A binding site built from helices poses a mixed chemical problem. Here, in the group-specific protein from Bacillales, acidic, basic and neutral polar side chains lie among a few hydrophobic ones, and an antibody Fv has to cover them while compensating for the water they lose. All structures and binding outcomes described here are computed predictions, and none comes from an experiment.

Target sequence: MKVESEKALRVKSLSQDILEHLMEDSTSYNHEDLKHVIEMLSRSVSDLATLYTDRECDHETALKGTISKMRISYNVLQYKETSKLVRKQDKYHPQP

Starting Fv: VH: QVQLVQSGAEVKKPGASVKVSCKASAYNIGKRKLNWVRQAPGQGLEWMGLIAGLLGTINYAQKLQGRVTMTTDTSTSTAYMELRSLRSDDTAVYYCAREDYYRTLAAWGQGTLVTVSS VL: DIQMTQSPSSLSASVGDRVTITCKASQNIDDELGWYQQKPGKAPKRLIYSASNLDSGVPSRFSGSGSGTEFTLTISNLQPEDFATYYCQQGYFYSLTFGQGTKLEIK

Backbone model:
Amino acid sequence: MKVESEKALRVKSLSQDILEHLMEDSTSYNHEDLKHVIEMLSRSVSDLATLYTDRECDHETALKGTISKMRISYNVLQYKETSKLVRKQDKYHPQP
Amino acid sequence: QVQLVQSGAEVKKPGASVKVSCKASAYNIGKRKLNWVRQAPGQGLEWMGLIAGLLGTINYAQKLQGRVTMTTDTSTSTAYMELRSLRSDDTAVYYCAREDYYRTLAAWGQGTLVTVSS
Amino acid sequence: DIQMTQSPSSLSASVGDRVTITCKASQNIDDELGWYQQKPGKAPKRLIYSASNLDSGVPSRFSGSGSGTEFTLTISNLQPEDFATYYCQQGYFYSLTFGQGTKLEIK
């Protein structure tokens, strides 16, 4: 199966989630957050272009990295809608 | 808080189709991913697929591809799951569930028992 | 295919006990794991999201941990209402996948 296909579909789903959020969101974002989102999405596009152009690229690592960057982007855009979200990346979970 | 209310139980013959409805309390039924999950008697949870978003994303479990159709009607805030060519092993409780930001299912419908018997 | 394997499939315990249920993913799923409780005749209820975050209204005797491929749900000081079936679920891949379930029975 299709672990690579499942990851690629997750990338597509994340792009749709981000777009849907932006289409409905009236929230004003600060400049630093938007710059961070733009950087992460730009790096994600670069990763995907590399998958297309470099047949010897490690697809699993590139897709994992793309998912990570897109998750960061989505988390930053969600920041102002949850009281539990810290300004740091969403993957950081406070632990004792 | 989203509440999901499903249509009532159904009894079907093999070869028939069933269409289960899921009405959301929120106007935005089509904007978030809505998953369908079924549970045969005494068995675990089986993911059936999802329908999502303004972009109309649909993903069906491979086992069900060709037999299932998921749709939404945003004017009534209602989602539908249709399963065709029913077999006895399709007997299950069918749940709709709203996926949240965290890719987990935060709100569940009450379930719809579909019994397929000869 | 991504597989989610729970251990044990069932267990018996007494009120007041501490139990641990494990969930193993066949592939890395980072922290995108949920835990659900289901009582007979009821819809599942989410307990934990993102591997370790308690859902609103869930008692603090429930806790989750893990990342990558191995995850645990711990229930301390078991109460009568905790006897149920528990499921893990991955959300890292596009498709969602549930574990086969763990039935927690009163001894």
């Amino acid at each position: 199966m299709k672990v690579e296909s499942e990851k690629a579909l997750r990338v597509k789903s994340l792009s749709q989630d981000i777009l849907e959020h932006l289409m409905e969101d009236s929230t004003s974002y600060n400049h630093e957050d938007l710059k961070h989102v733009i950087e992460m999405l730009s790096r994600s596009v670069s990763d995907l272009a590399t998958l297309y152009t470099d047949r010897e690229c490690d697809h699993e690592t590139a897709l994992k990295g793309t998912i990570s960057k897109m998750r960061i982007s989505y988390n930053v855009l969600q920041y102002k809608e949850t009281s539990k979200l810290v300004r740091k990346q969403d993957k950081y979970h406070p632990q004792p | 808080q989203v509440q999901l209310v499903q249509s009532g139980a159904e009894v079907k013959k093999p070869g028939a189709s069933v269409k289960v409805s899921c009405k959301a309390s929120a106007y935005n039924i089509g904007k978030r991913k809505l998953n369908w999950v079924r549970q045969a008697p005494g068995q675990g949870l089986e993911w059936m697929g999802l329908i999502a978003g303004l972009l109309g994303t649909i993903n069906y479990a491979q086992k069900l591809q060709g037999r299932v159709t998921m749709t939404t009607d945003t004017s009534t805030s209602t989602a539908y799951m249709e399963l065709r060519s029913l077999r006895s092993d399709d007997t299950a409780v069918y749940y709709c569930a709203r996926e949240d930001y965290y890719r987990t299912l935060a709100a569940w419908g009450q379930g719809t028992l579909v019994t397929v018997s000869s | 295919d991504i597989q989610m394997t729970q251990s044990p499939s069932s267990l018996s315990a007494s009120v007041g006990d501490r139990v641990t249920i494990t969930c193993k993913a066949s592939q890395n799923i980072d922290d995108e794991l949920g835990w659900y409780q289901q009582k007979p005749g009821k819809a599942p209820k989410r307990l934990i999201y993102s591997a370790s975050n308690l859902d609103s209204g869930v008692p603090s005797r429930f806790s989750g941990s893990g990342s990558g491929t191995e995850f645990t749900l711990t229930i301390s000081n078991l109460q009568p209402e905790d006897f149920a079936t528990y499921y893990c679920q991955q959300g890292y891949f596009y498709s969602l996948t549930f574990g086969q379930g763990t039935k927690l029975e009163i001894k």

Residues are numbered sequentially along each chain, without an antibody numbering scheme. Antibody residues are labelled heavy-chain or light-chain. Each mutant is made from, and compared with, the best design so far, called the incumbent.

The first mutant is heavy-chain R103W + light-chain Y94T, and predicted affinity falls sharply. In the starting design, heavy-chain R103 in CDR-H3 lies against target R10 despite their like charges. Light-chain Y94 in CDR-L3 covers target L9, R10 and S13 and makes a backbone hydrogen bond to target E6. The mutant has no reliable modelled pose. Threonine probably cannot replace the ring's broad surface, but the effects of the two mutations cannot be separated.

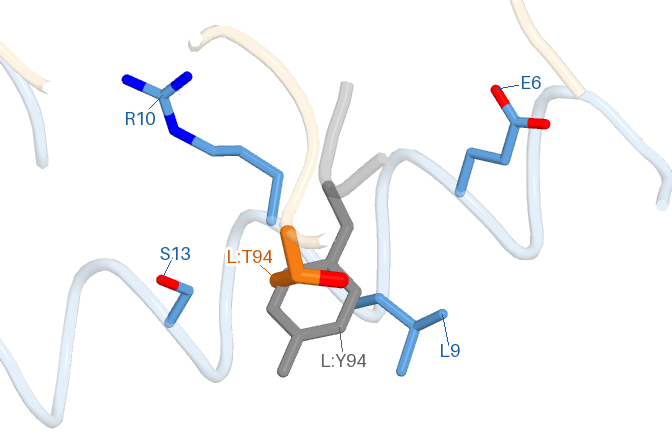
Light-chain Y94T is shown with target E6, L9, R10 and S13, with the old side chain in gray, the new one in orange and target residues in blue. In every panel, a dashed line is a polar contact in that particular model; the description keeps to bonds found in a majority of the models.

Heavy-chain Y101L, in CDR-H3, is strongly disfavored by the calculation. The tyrosine rests against target Y74, N75 and Q78 and hydrogen-bonds to that asparagine. With leucine, the Fv cannot be placed with confidence. Leucine offers hydrophobic bulk but no hydrogen-bonding group, which plausibly makes it a poor partner for this patch of amides and a hydroxyl.

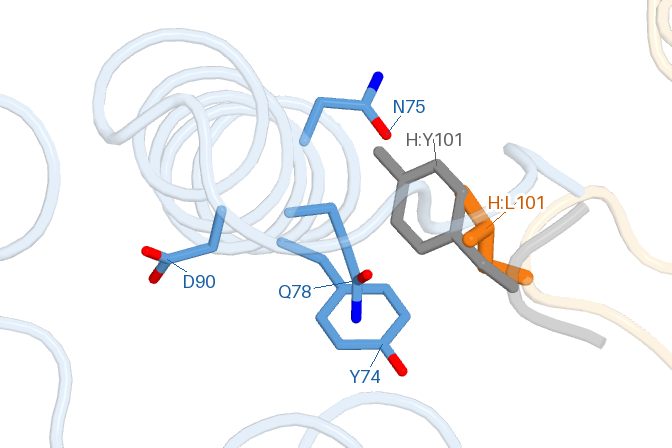
Heavy-chain Y101L is shown near target Y74, N75 and Q78.

Heavy-chain L55R + light-chain F93R comes out far behind in the prediction. The CDR-H2 leucine contacts target Q16 and L19, while the CDR-L3 phenylalanine lies across target V3, E6 and K7. No dependable complex emerges for the mutant. Both mutations put a flexible, charged group where a nonpolar one was packed, and either could account for the loss.

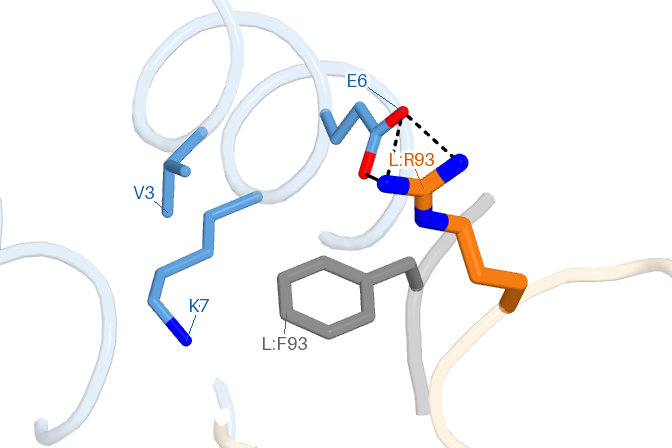
Light-chain F93R appears beside target V3, E6 and K7.

With heavy-chain L54H+T57D, both in CDR-H2, predicted affinity rises, and this mutant becomes the incumbent. Beforehand, the leucine touches target M23 and makes a backbone hydrogen bond to target E20, and the threonine packs against and hydrogen-bonds to target Q16. Afterward, the histidine only grazes target E20 and the aspartate only brushes target S13 and Q16. Heavy-chain L55 also loses contact with target L19. These sparser contacts do not explain the gain, and neither mutation can be credited alone.

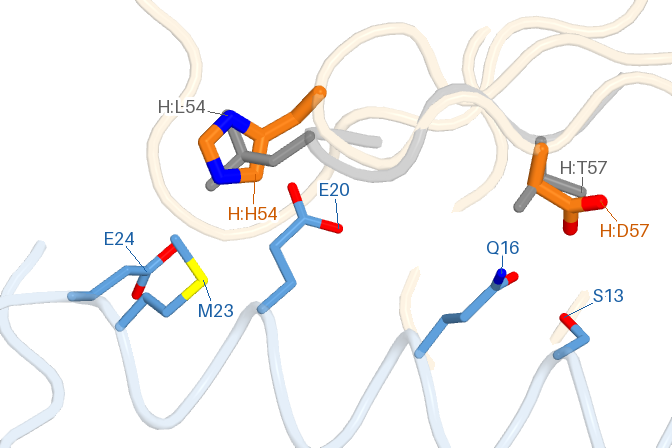
Heavy-chain L54H+T57D is shown with target S13, Q16, E20, M23 and E24.

Heavy-chain Y101N is favored by the calculation and is carried forward. The asparagine gives up the tyrosine's contact with target N75, but stays against target Y74 and Q78 and now hydrogen-bonds to both. Elsewhere, heavy-chain L55 regains target L19. Since leucine is similar in size and fares badly here, the likely lesson is that hydrogen bonding matters more than bulk at this position.

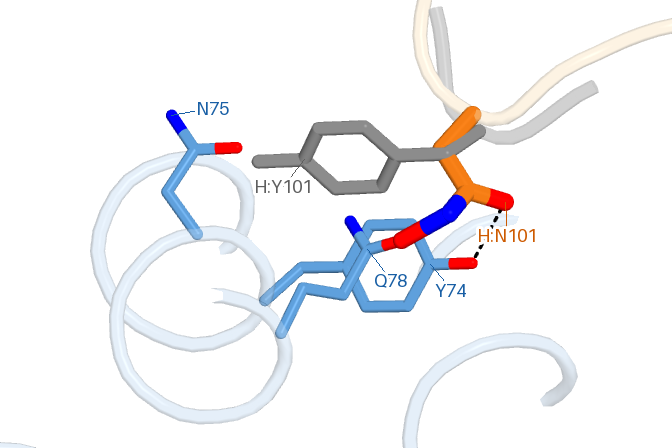
Heavy-chain Y101N is drawn with target Y74, N75 and Q78.

Heavy-chain K31R + light-chain D30E leaves predicted affinity about level, so the incumbent stays. In CDR-H1, the incumbent's lysine simply rests on target E24, and arginine adds a salt bridge to it. In CDR-L1, glutamate keeps the aspartate's salt bridge to target R71 and adds a hydrogen bond to target S68. Heavy-chain L55 again loses target L19. The new polar bonds may do little more than repay the cost of desolvating and ordering longer side chains.

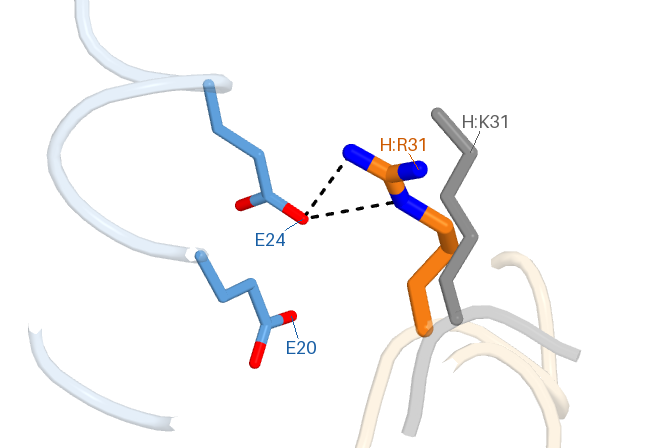
Heavy-chain K31R is shown beside target E20 and E24.

Light-chain S95N, in CDR-L3, lowers predicted affinity steeply. The serine holds target E6 through both backbone and side-chain hydrogen bonds, whereas asparagine hardly reaches it. The backbone bond from light-chain Y94 to target E6 also disappears, and light-chain D1 ends up near that glutamate, acid against acid. The site appears to need a small hydroxyl in a precise place, which a larger polar group cannot supply.

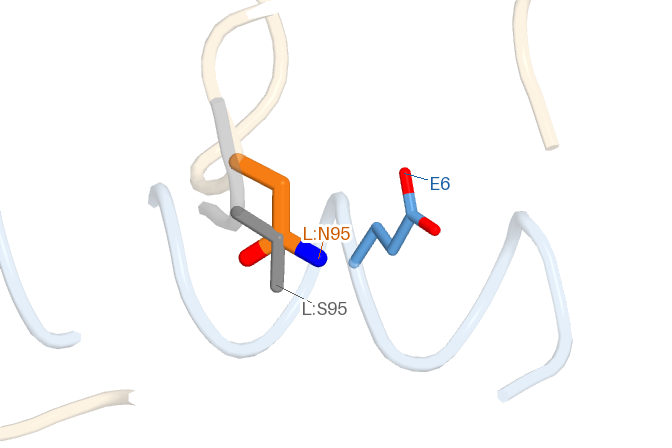
Light-chain S95N is shown with target E6.

The calculation heavily disfavors heavy-chain L55I + light-chain Y94V. Unlike the leucine, which meets target Q16 and L19, the isoleucine makes no lasting contact. The valine still touches target L9 and R10 but lacks the tyrosine's contact with target S13 and its backbone bond to target E6. The pose shifts, light-chain F93 leaves target K7, and light-chain S95 loses its bonds to target E6. Both new residues branch at the beta carbon and might strain their loops, though the share of each is unknown.

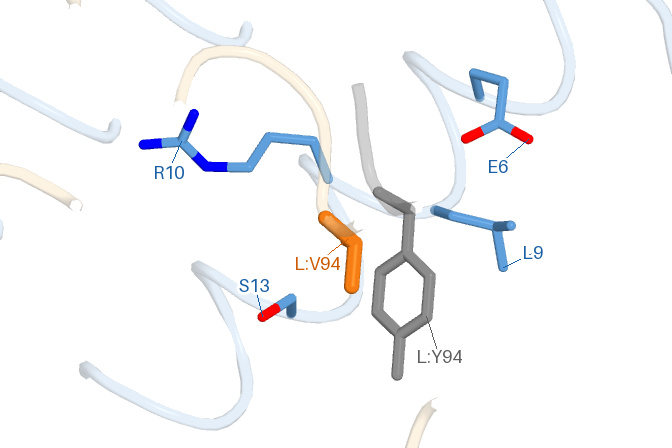
Light-chain Y94V appears with target E6, L9, R10 and S13.

Light-chain N28E, in CDR-L1, comes out ahead in the prediction and joins the incumbent. Asparagine and glutamate alike make only glancing contact with target K64, so the contacts do not account for the improvement. One possibility is longer-range attraction between the added negative charge and the basic surface around target K64 and R71.

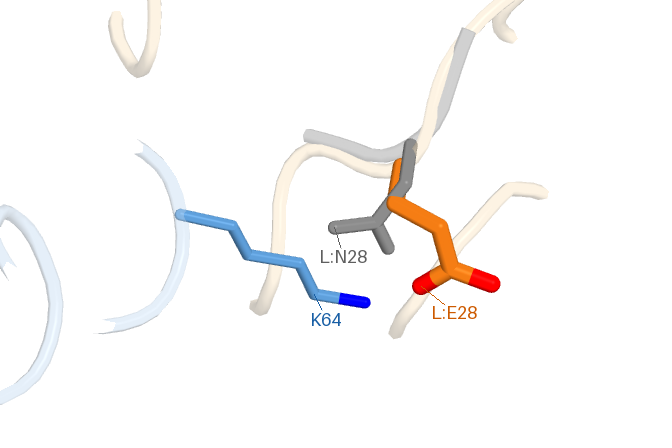
Light-chain N28E is drawn near target K64.

For light-chain D30W+E32W, predicted affinity falls a long way. In the incumbent, both CDR-L1 acids form salt bridges with target R71, and light-chain E32 also packs against that arginine and pairs with target R10. The mutant yields no trustworthy pose. Tryptophan can stack on arginine, but here the lost charges, the added bulk or both seem to outweigh any such benefit.

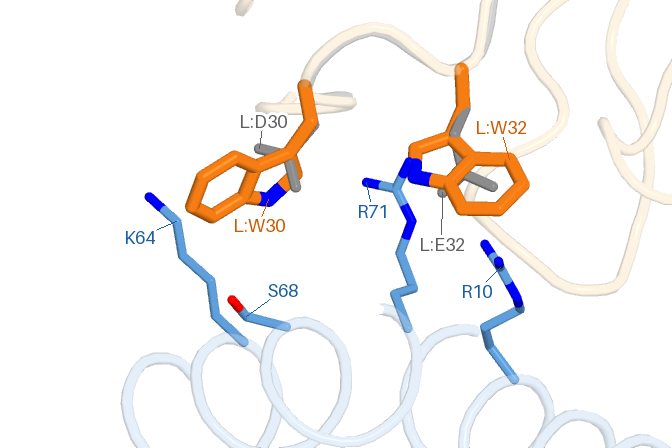
Light-chain D30W+E32W, laid onto the earlier design's pose, is shown with target R10, K64, S68 and R71.

Heavy-chain N101D roughly ties with the incumbent in the prediction and is not kept. The asparagine hydrogen-bonds to target Y74 and Q78 and leans on the glutamine. The aspartate keeps the bond to target Y74 and rests against that residue instead. This fits the idea that the position needs a hydrogen-bonding group and accepts either a neutral or an acidic one.

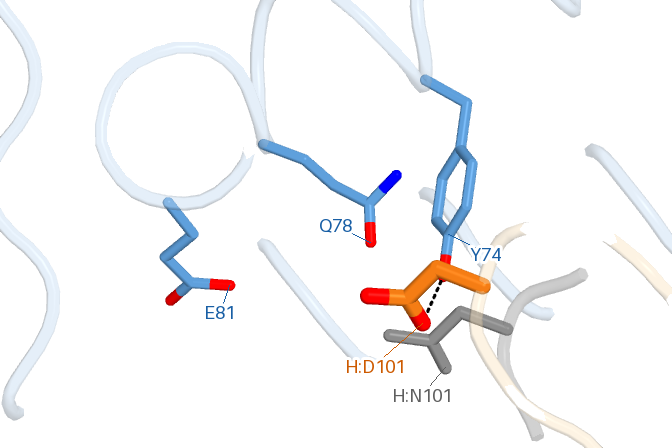
Heavy-chain N101D is shown with target Y74, Q78 and E81.

Light-chain F93H finishes far behind in the prediction. The phenylalanine spans target V3, E6 and K7, and with histidine the binding arrangement becomes uncertain. Glutamate and lysine have hydrocarbon stems beneath their charged tips, and together with valine these can form a nonpolar ledge. A smaller, more polar ring would suit that ledge poorly, as would the arginine tried earlier.

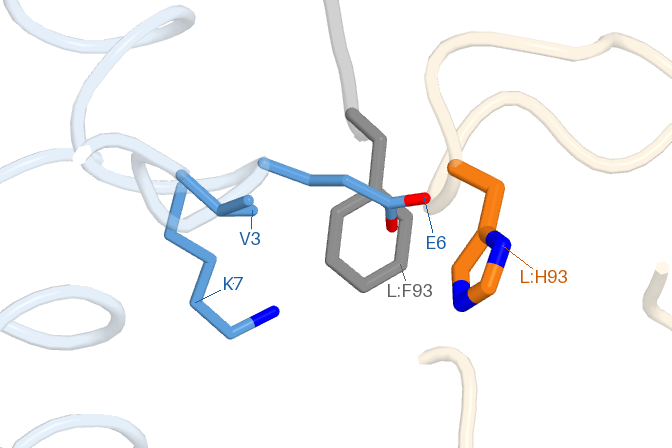
Light-chain F93H is drawn beside target V3, E6 and K7.

Light-chain E32Y brings a large fall in predicted affinity. The glutamate bridges target R10 and R71, and the tyrosine mutant has no convincing pose. Light-chain D30 is untouched this time, so replacing light-chain E32 is enough by itself to do the damage. A compact negative charge between the arginines is probably what an aromatic ring cannot replace.

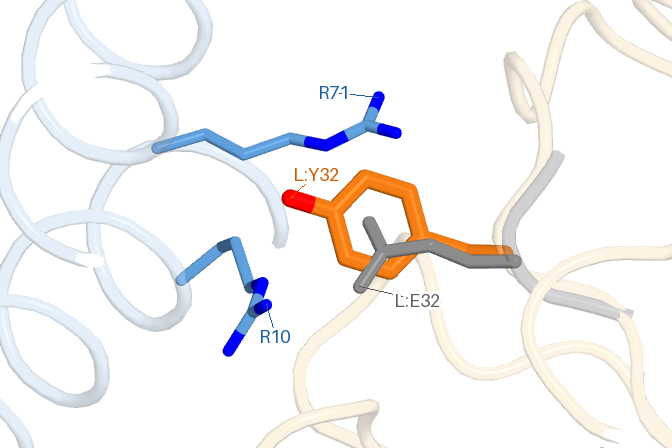
Light-chain E32Y appears with target R10 and R71.

Heavy-chain L55Y + light-chain Y92I is disfavored by a wide margin in the calculation. In the current incumbent, the leucine lies on target Q16 and E20. The CDR-L3 tyrosine contacts target I67 and makes a backbone hydrogen bond to target R10. The mutant cannot be positioned reliably. Crowding in CDR-H2 and lost ring packing in CDR-L3 are both plausible causes.

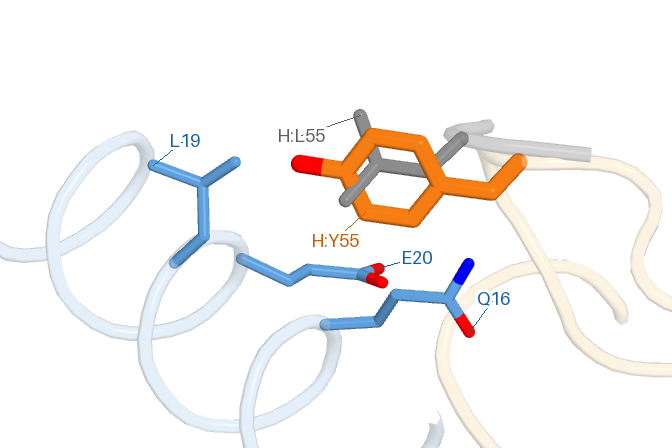
Heavy-chain L55Y is shown near target Q16, L19 and E20.

With heavy-chain K33N, in CDR-H1, predicted affinity drops sharply. The lysine forms a salt bridge with target D17 and a hydrogen bond with target S13, while the mutant has no well-defined complex. Asparagine is shorter and neutral, so it likely lacks both the reach and the charge for this role.

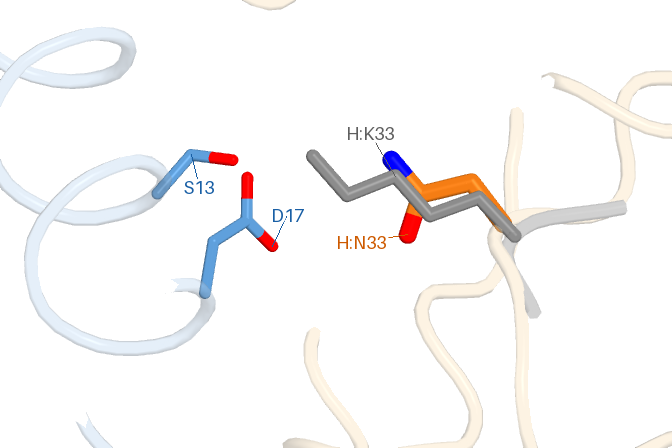
Heavy-chain K33N, laid onto the earlier design's pose, is drawn with target S13 and D17.

The prediction puts light-chain S95P far behind the incumbent. The serine's hydrogen bonds to target E6 are again at stake, and no credible pose is found with proline. Proline has neither a hydroxyl nor a backbone NH to donate, and it restricts the loop's shape. Like the asparagine mutant, it suggests that this glutamate needs closely positioned donors.

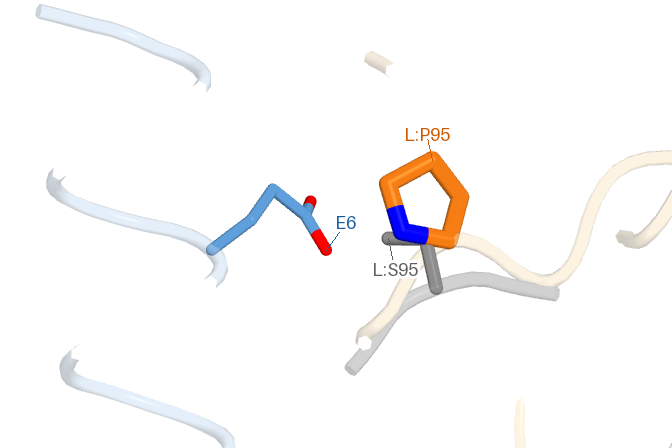
Light-chain S95P, laid onto the earlier design's pose, is shown beside target E6.

Light-chain Y92V is strongly disfavored by the calculation. The tyrosine meets target I67 and bonds through the backbone to target R10, whereas the valine mutant's placement is unresolved. A backbone bond could in principle survive the mutation, so the ring probably matters for packing or for shaping the loop. The same reasoning could apply to the earlier isoleucine at this position.

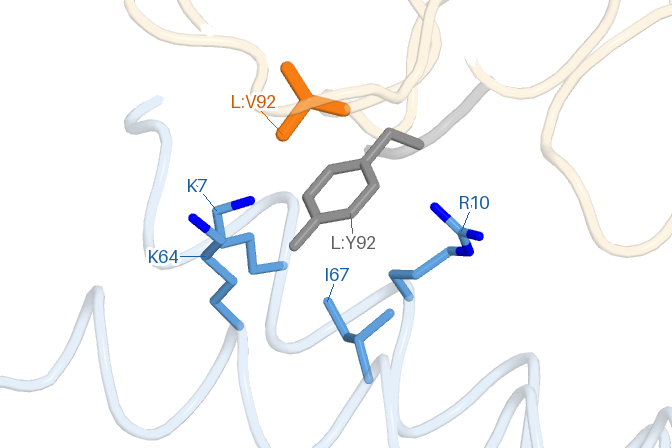
Light-chain Y92V appears with target K7, R10, K64 and I67.

The best design overall carries heavy-chain L54H+T57D+Y101N and light-chain N28E. It comes out far ahead of the start in the prediction, and its interface is modelled with moderate confidence.

Final Fv: VH: QVQLVQSGAEVKKPGASVKVSCKASAYNIGKRKLNWVRQAPGQGLEWMGLIAGHLGDINYAQKLQGRVTMTTDTSTSTAYMELRSLRSDDTAVYYCAREDNYRTLAAWGQGTLVTVSS VL: DIQMTQSPSSLSASVGDRVTITCKASQEIDDELGWYQQKPGKAPKRLIYSASNLDSGVPSRFSGSGSGTEFTLTISNLQPEDFATYYCQQGYFYSLTFGQGTKLEIK

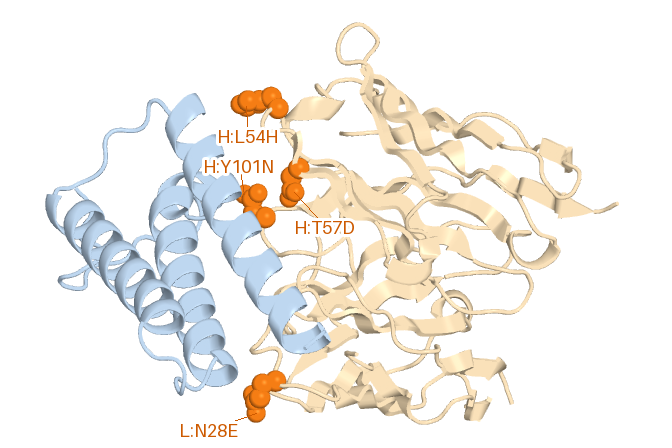
The whole final complex is shown with the target in pale blue, the Fv in pale orange and the side chains that differ from the start as orange spheres.

For this target, the predictions favor an acidic CDR-L1 and an aromatic CDR-L3. Light-chain D30, D31 and E32 pair with target R71, the glutamate also engages target R10, and a further acid is favored at light-chain position 28. Light-chain Y92, F93 and Y94 spread their rings over target I67 and the helical stretch from target V3 to S13, although light-chain Y94 is tested only in double mutants. Beside them, light-chain S95 supplies a small hydrogen-bond donor for target E6.

On the heavy chain, the predictions favor a long, positive side chain at position 33 for target D17, and a compact hydrogen-bonding one, asparagine or aspartate, at position 101 by target Y74. Heavy-chain H54 and D57 are favored as a pair, with the histidine hydrogen-bonding to target E24 in the final model. Heavy-chain L55 and R103 remain at the interface, but neither is tested alone.

The calculation disfavors trading charged anchors for rings or short neutral groups, making the CDR-L3 aromatics smaller or more polar, putting asparagine or proline in place of light-chain S95, and offering leucine to the polar patch around target Y74 and Q78.